Engineer: The target is a pyridoxamine 5'-phosphate oxidase family protein from an Ignavibacteria bacterium.

Target sequence: MKSRITQIRDMSVIEQELTHGKAGVLSFISPDEELVQAVVPYLYLDKNIYLFFEESDENFLSMNFDNNVSFAVFKAENGKEASSLAKGYKLLQILCRGIIRRVEEVRSAEEVYTQYINKYYSGSEGEESFIGIRGVFIDTEEIQASSVSA

Starting binder: MSDDERDEEERLRELEALADELLDIQDDDSLSPLERLVAAGRVQLKMVRVPFGISPEQAERAYDRAEKQLEPFERLFERRRRRR

Backbone model:
């Protein structure tokens, strides 16, 4: 059985999948010129990918701000579901490139952080503290998406 | 068939196998949400290697470091869970 790659060009589909994705792989070159790859939770909002770290986090401290990073989201789909897509397994791949930047404005970071927490902890009994948390975002330059099917 | 075409087919087969693993993890009701996220993250680290052509040895070093990266995410989930 031969796998096929189909490019997905519909941005509304891509953005829907980014919005609902639970984690992605952040890849960057540290100031020490080491490849760092990290699985991170994220929030896709307003064309940007937001990440939050404790201020002592080694990945955050290793970031080379204002430089290129890559971000990948993968989703396995059951190609046997009732739809025109039922032709075997599908893997959705979304590959993003962009510039990693700090979220400069504290109020903006707090507002986005609340949405980020609610994505993962809906129905929370209380608000999470932003103290000791740092926000960053990927200023997205390019998004490529494809599906892999049999 | 060129060597490049053969290499691409092998990468796609590997990617398809990883997709099967990811689907199994996504559908595994015996995993807590946190366990599922960690397990899926490990598969996704392998998937990223495939399109970039990184050798298994290079990926394994990055993979080992990346597992520690999941601890902050686990702490976020643990902080919000009610004690049972």
């Amino acid at each position: 059985m031969k796998s096929r790659i189909t490019q997905i060009r519909d941005m509304s589909v891509i953005e829907q999948e980014l919005t609902h994705g639970k984690a992605g792989v952040l890849s960057f070159i540290s100031p020490d010129e080491e490849l760092v790859q990290a699985v991170v939770p994220y929030l896709y909002l307003d064309k940007n990918i937001y990440l939050f770290f404790e201020e002592s986090d080694e990945n955050f401290l290793s970031m080379n701000f204002d430089n290129n990073v890559s971000f990948a989201v993968f989703k396995a789909e059951n190609g046997k579901e009732a739809s025109s897509l039922a032709k075997g397994y599908k893997l959705l791949q979304i590959l993003c490139r962009g510039i990693i930047r700090r979220v400069e404005e504290v109020r903006s970071a707090e507002e986005v952080y609340t949405q980020y927490i609610n994505k993962y902890y809906s129905g929370s009994e209380g608000e999470e503290s932003f103290i000791g948390i740092r926000g960053v975002f990927i200023d997205t330059e390019e998004i490529q998406a494809s599906s892999v099917s049999a | 068939m060129s060597d490049d075409e053969r290499d691409e087919e092998e990468r796609l087969r590997e990617l398809e196998a990883l997709a099967d693993e990811l689907l199994d993890i996504q559908d595994d009701d015996s995993l807590s949400p946190l366990e599922r996220l960690v397990a899926a993250g490990r598969v996704q680290l392998k998937m990223v290697r495939v399109p970039f052509g990184i050798s298994p040895e290079q990926a394994e070093r990055a993979y080992d470091r990346a597992e520690k990266q999941l601890e902050p995410f686990e702490r976020l989930f643990e902080r919000r869970r009610r004690r049972r």

Analyst: Every structure and binding effect here is inferred by computation, not observed.

Engineer: What does L22I/F77L/R80E do to the binder?

Analyst: Position 22 is in helix 1, the others in helix 3. The starting design has no reliable placement on the target, so its contacts are unknown. The variant comes out behind in the prediction. It has no reliable placement either, leaving the loss unexplained.

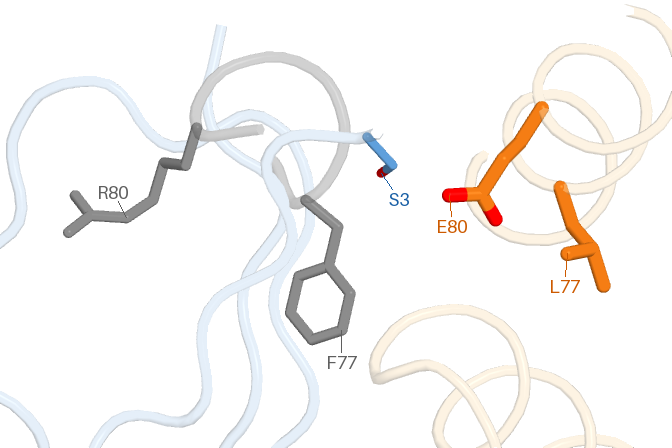
Binder edits R80E and F77L near target S3, with the old binder laid onto the new pose, old side chains gray, new ones orange and target residues blue. Only one of the repeated predictions is pictured each time, with dashes for its possible hydrogen bonds; some don't hold up in repeat predictions, and the text doesn't count them.

Engineer: And L23D/F77L, putting an acid in helix 1?

Analyst: Predicted affinity falls, and the docking remains uncertain. Both variants share F77L, but neither isolates it. The starting design stays the incumbent.

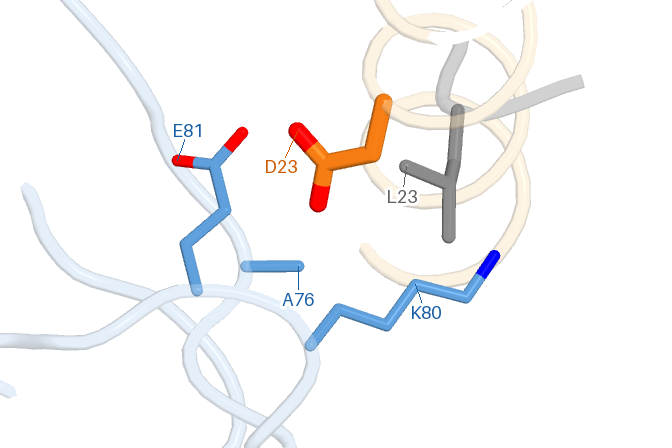
L23D near target A76, K80 and E81, with the old binder laid onto the new pose.

Engineer: What about L12E/D20M in helix 1, with I54N in a loop?

Analyst: Predicted binding is essentially unchanged. E12 grazes the target's first residues, M20 rests against target Y89, and N54 hydrogen-bonds to target Q37. These contacts bring no net advantage, so the edits are dropped.

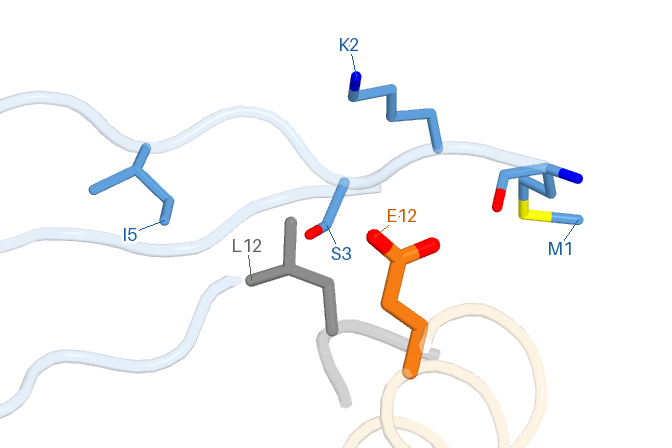
L12E with target M1, K2, S3 and I5.

Engineer: E9Q/E16L/Q58H removes two acids from helix 1 and puts a histidine in helix 3. How does it fare?

Analyst: It comes out ahead in the prediction and becomes the incumbent. Q9 lies against target K2 and S3, hydrogen-bonding to the latter's backbone. L16 covers target V148, S149 and A150, while H58 brushes target L35. Leucine plausibly suits that largely nonpolar patch better than glutamate, though the three edits share the credit.

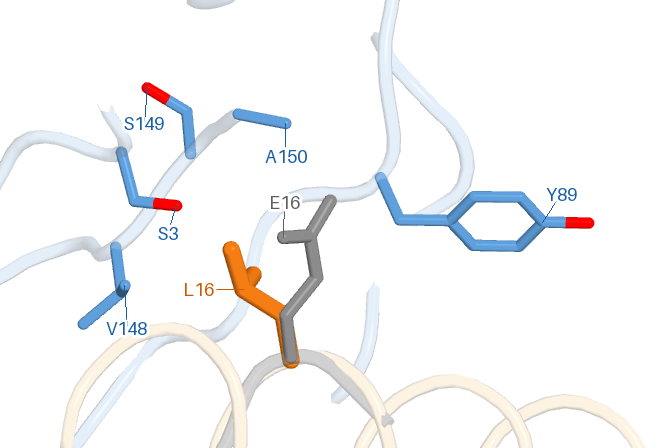
E16L with target S3, Y89, V148, S149 and A150.

Engineer: Now L12W/R65L. L12 sits against target S3 and V148, and R65, in helix 3, lightly contacts target V36 and N59.

Analyst: Predicted binding is reduced, and the model no longer settles on a placement. Tryptophan may be too bulky there, or leucine may be a poor neighbour for the polar target N59.

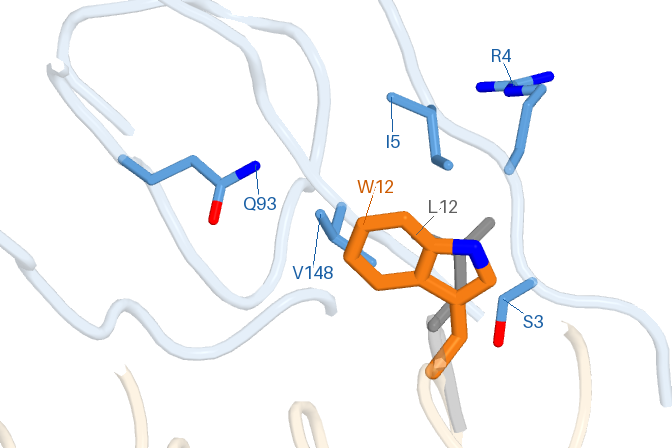
L12W with target S3, R4, I5, Q93 and V148.

Engineer: How about L22F/L45F/R65A? L22 meets target F74, K75 and A76, and L45, in helix 2, meets target V25 and V39. R65 has those same light contacts.

Analyst: That is a large predicted loss, with no dependable docking. Both leucines lie against the target's strands, where rigid aromatic rings may not fit. Shortening R65 could also contribute.

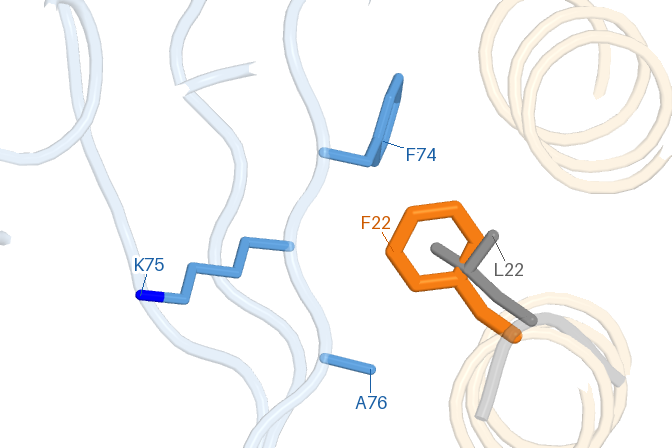
L22F with target F74, K75 and A76.

Engineer: L22P/R82A changes the same leucine beside target F74, plus a helix 3 arginine with no lasting target contact.

Analyst: Predicted affinity falls sharply, and the placement again becomes uncertain. Proline is the likelier cause: it lacks the backbone NH that a helix needs and could distort helix 1 where it meets the target.

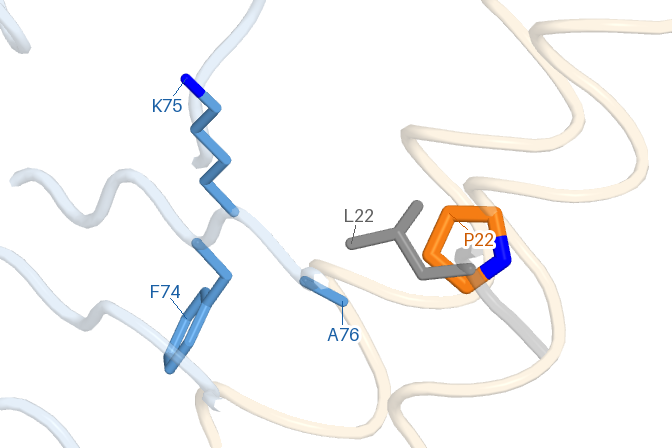
L22P with target F74, K75 and A76.

Engineer: What of P72R/R84I? P72, in helix 3, rests against target E54, and the terminal R84 has no regular partner.

Analyst: The prediction is about level, so the incumbent stays. R72 forms a salt bridge with target D57, and I84 finds no partner. However, binder R75 loses its bridge to target E54, and binder Q69 loses contact with target A38 and V39. The gains and losses may cancel.

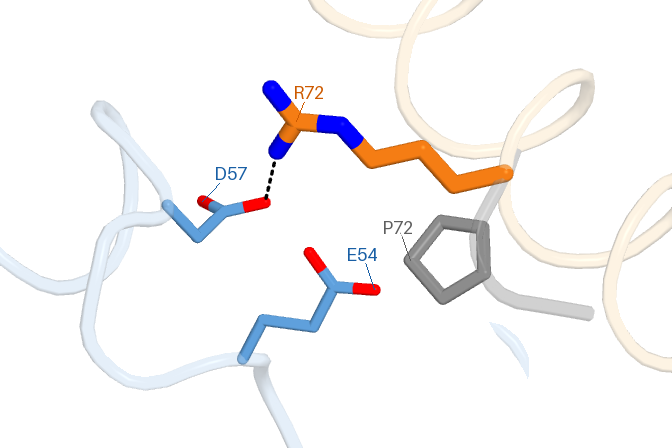
P72R with target E54 and D57.

Engineer: Consider A19G/Q26I/L76N. In helix 1, A19 touches target L91 and Q26 hydrogen-bonds to the backbone of target A76. In helix 3, L76 skims target I117, Y121 and E128.

Analyst: The variant is less likely to bind, by the model, and has no trustworthy pose. Each edit has a possible cost: glycine loosens a helix, isoleucine cannot make that side-chain hydrogen bond, and asparagine puts a polar group near nonpolar surface.

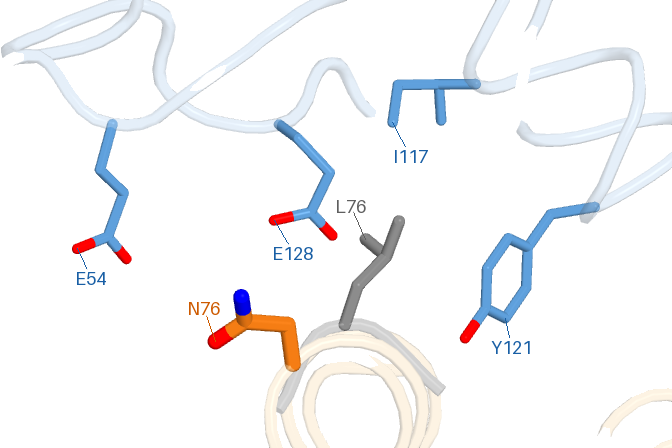
L76N near target E54, I117, Y121 and E128, with the variant laid onto the earlier design's pose.

Engineer: And L45D/L76V, replacing the leucine against target V25 and V39 and the one skimming target I117?

Analyst: A predicted loss, again without a settled placement. Burying aspartate against two valines would strip water from a charge with nothing to compensate. Valine at 76 also has less reach than leucine.

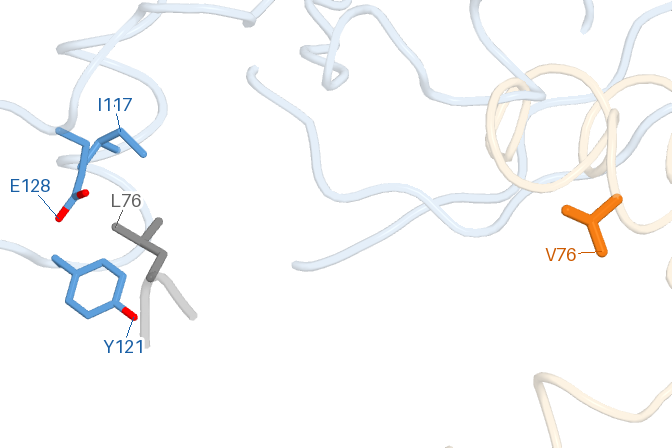
L76V near target I117, Y121 and E128, with the variant laid onto the earlier design's pose.

Engineer: P72N/L76M changes the proline beside target E54 and that same lightly engaged L76. What happens?

Analyst: Predicted affinity rises, making this the incumbent. N72 hydrogen-bonds to target D57, and M76 reaches target Y113. Binder A66 and Q69 pick up target V39 and F53 respectively, although Q69's backbone hydrogen bond and R75's salt bridge go. Arginine also removed the proline and reached D57 without a predicted gain, so methionine's flexible reach may matter, but it is not isolated.

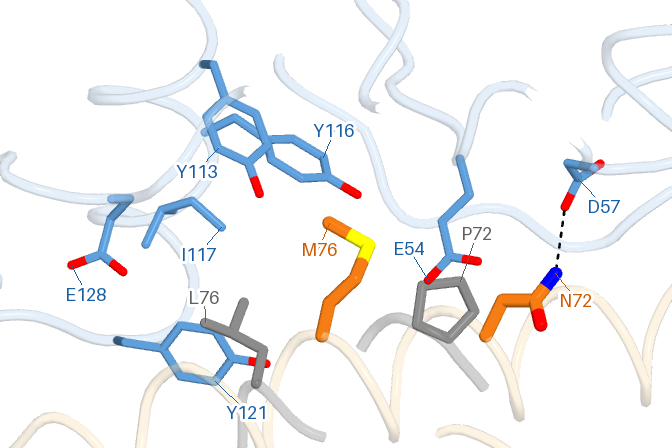
L76M and P72N with target E54, D57, Y113, Y116, I117, Y121 and E128.

Engineer: What about L23E/F52D/F77M? L23 lies along target A76, E77 and N78. Binder F52, in a loop, has no lasting target contact, and F77 leans on target Y121.

Analyst: Predicted binding is greatly improved, and all three edits carry forward. E23 forms a salt bridge with target K90, while D52 and M77 make no persistent contact. Binder L12 shifts from target V148 to I5, and binder P51 meets target L35. The bridge may help, as may replacing an unengaged phenylalanine with a water-friendly residue, but the contacts do not fully explain the gain's size.

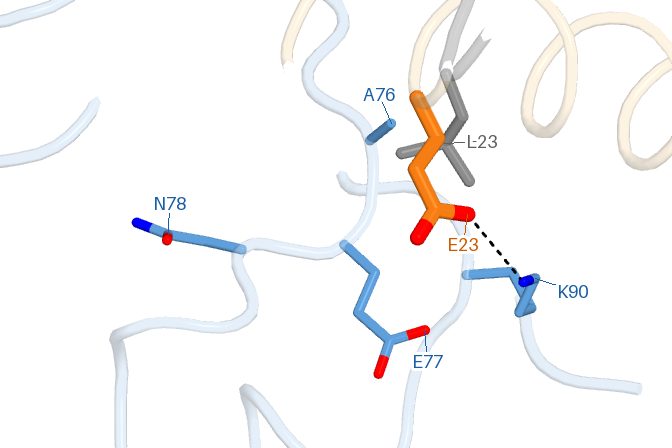
L23E with target A76, E77, N78 and K90.

Engineer: Take L16T/Q26M/I54M. L16 touches target K90, V148 and A150, Q26 bonds to the backbone of target A76, and I54 sits on target L35.

Analyst: It comes out far behind in the prediction. T16 keeps only K90, M26 disengages, and M54 still meets L35. Binder L37 also leaves target Y120. Helix 1 thus gives up nonpolar coverage and a hydrogen bond, which probably accounts for much of the drop.

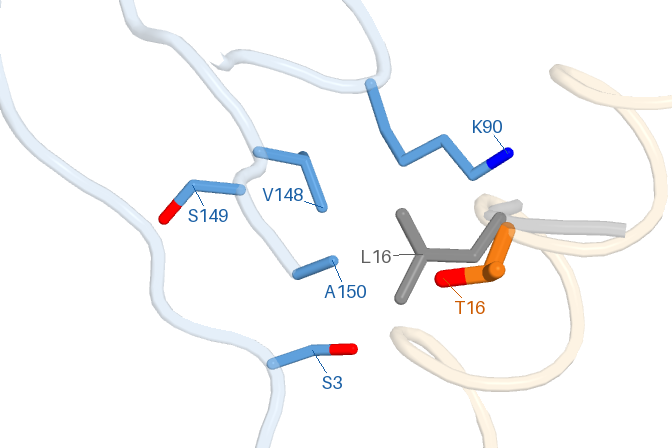
L16T with target S3, K90, V148, S149 and A150.

Engineer: E23D/Q26K shortens the acid paired with target K90 and replaces the glutamine bonded to target A76. What follows?

Analyst: Predicted affinity holds roughly steady, and the incumbent remains. D23 loses the bridge and only brushes target A76 and N78, while K26 preserves the backbone hydrogen bond. This suggests that the bridge is dispensable and that another donor can serve at 26.

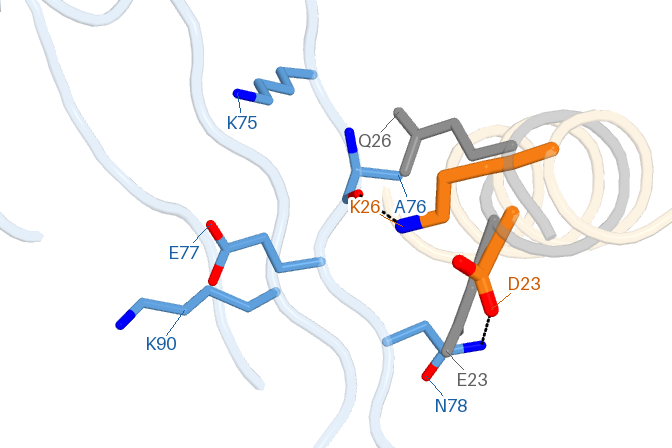
Q26K and E23D with target K75, A76, E77, N78 and K90.

Engineer: How does L16A/V48I/L70P do? L16 covers target K90, V148 and A150. The loop residue V48 touches target V25 and F74, and L70, in helix 3, touches target V39.

Analyst: The variant is much less likely to bind, by the model. I48 keeps valine's partners, but A16 retains only K90, P70 disengages, and binder E23 loses its bridge. Shrinking residue 16 again uncovers V148 and A150, though a proline disturbing helix 3 could matter as much.

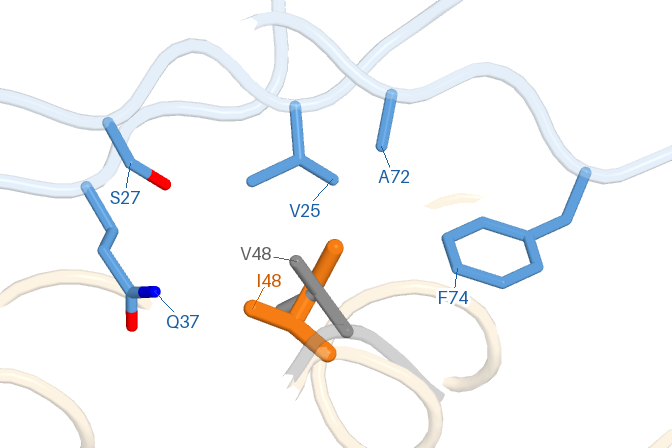
V48I with target V25, S27, Q37, A72 and F74.

Engineer: Then E23Y/A66S/R80A. E23 pairs with target K90. In helix 3, A66 grazes target Q37 and R80 has no regular partner.

Analyst: This is a predicted gain and the new incumbent. Y23 gives up the bridge to lie along target A76, E77 and N78. S66 hydrogen-bonds to the backbone of target V39, and A80 lightly contacts target I117, Y121 and E128. Binder H58 also gains a hydrogen bond to target Q37. Serine plausibly adds an anchor with little bulk while tyrosine supplies a broad surface, though their shares are unknown.

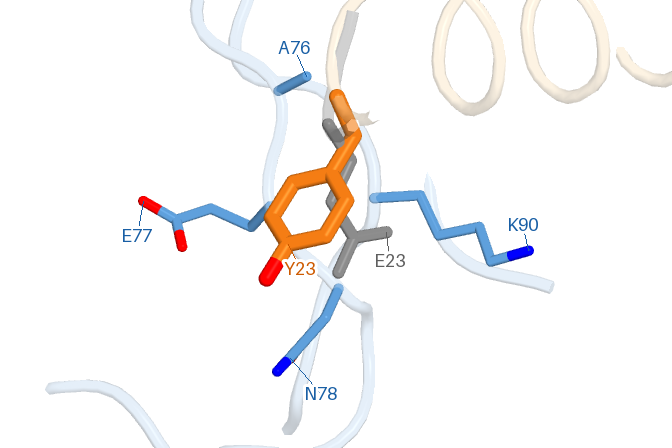
E23Y with target A76, E77, N78 and K90.

Engineer: What about D20Q/H58Q/K68R? D20 forms a salt bridge with target K90. H58 touches target L35 and hydrogen-bonds to target Q37, and K68, in helix 3, skims target E58.

Analyst: Predicted binding is reduced. Q20 moves to target Y89, and binder Q58 keeps only a faint contact with L35, which binder I54 also leaves. R68 gains a salt bridge with target E58, but that apparently cannot offset the losses.

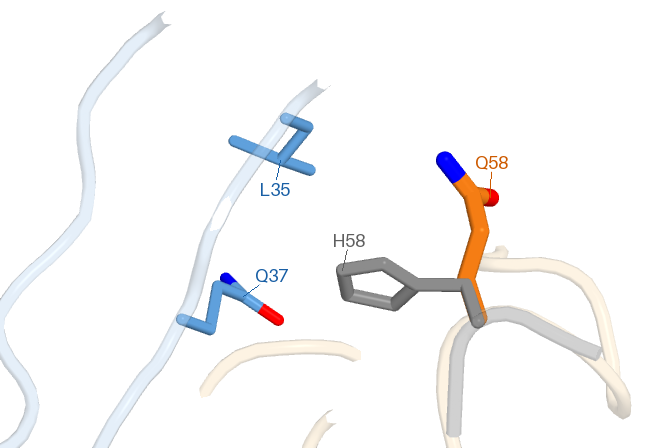
H58Q with target L35 and Q37.

Engineer: And Q26E/Q44M? Q26 bonds to the backbone of target A76, and Q44, in helix 2, rests against target F74.

Analyst: The pair comes out behind in the prediction. M44 keeps F74 and adds target A23, but E26 loses the hydrogen bond. Unlike glutamine or lysine, charged glutamate cannot donate one, which may explain the drop. Binder I54 and H58 also lose some contact.

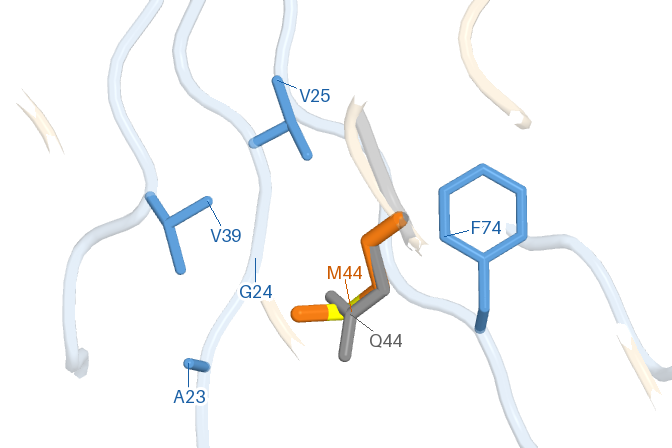
Q44M with target A23, G24, V25, V39 and F74.

Engineer: What does D20Q/R81Q/R82G do? D20 pairs with target K90, R81 lies against target Y121 near the end of helix 3, and R82 has no lasting partner.

Analyst: Predicted binding is about unchanged, so the edits are not kept. Q20 again moves to target Y89, Q81 keeps Y121, and G82 stays unengaged. Since D20Q is tolerated here, H58Q or K68R more likely caused the earlier predicted loss, and H58Q is the one that shed contacts.

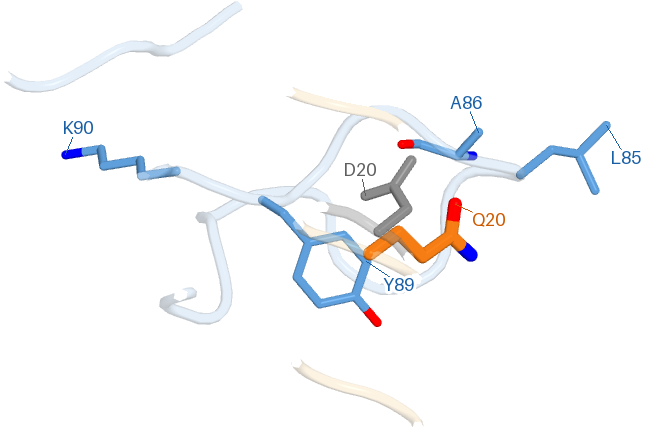
D20Q with target L85, A86, Y89 and K90.

Engineer: Which design is best overall?

Analyst: The incumbent formed by E23Y/A66S/R80A. It comes out far ahead of the start in the prediction, with a confidently modelled interface.

Final binder: MSDDERDEQERLRELLALADELYDIQDDDSLSPLERLVAAGRVQLKMVRVPDGISPEHAERAYDRSEKQLENFERMMERARRRR

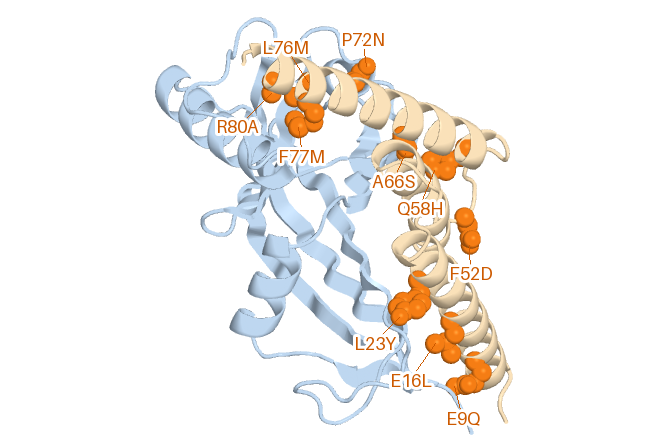
The final complex, with the target pale blue, the binder pale orange and side chains that differ from the start as orange spheres.

Engineer: What does this target want from a binder?

Analyst: The predictions favor nonpolar coverage of its strands, though the edits came in groups, so each position's role is an inference. Binder L16 covers target V148 and A150, A19 meets target L91, and L22 meets target F74 and A76. Binder L45 and V48 cover target V25, with Y23 lying along the target's 76–78 stretch. In helix 3, binder F73 and M76 supply large hydrophobic side chains for the target helix bearing Y113, Y116 and Y120.

They also favor well-placed hydrogen bonds: a donor at binder 26 for the backbone of target A76, serine at 66 for the backbone of target V39, histidine at 58 for target Q37, and asparagine at 72 for target D57. Binder R61, R65 and R75 pair with target E34, E58 and E54, although bridges to target K90 look optional and adding a bridge is no guarantee of a predicted gain.

The predictions argue against proline at binder 22 or 70, small residues at 16, aspartate at 45, bulky aromatics at 12, 22 or 45, and side chains at 26 that cannot donate a hydrogen bond.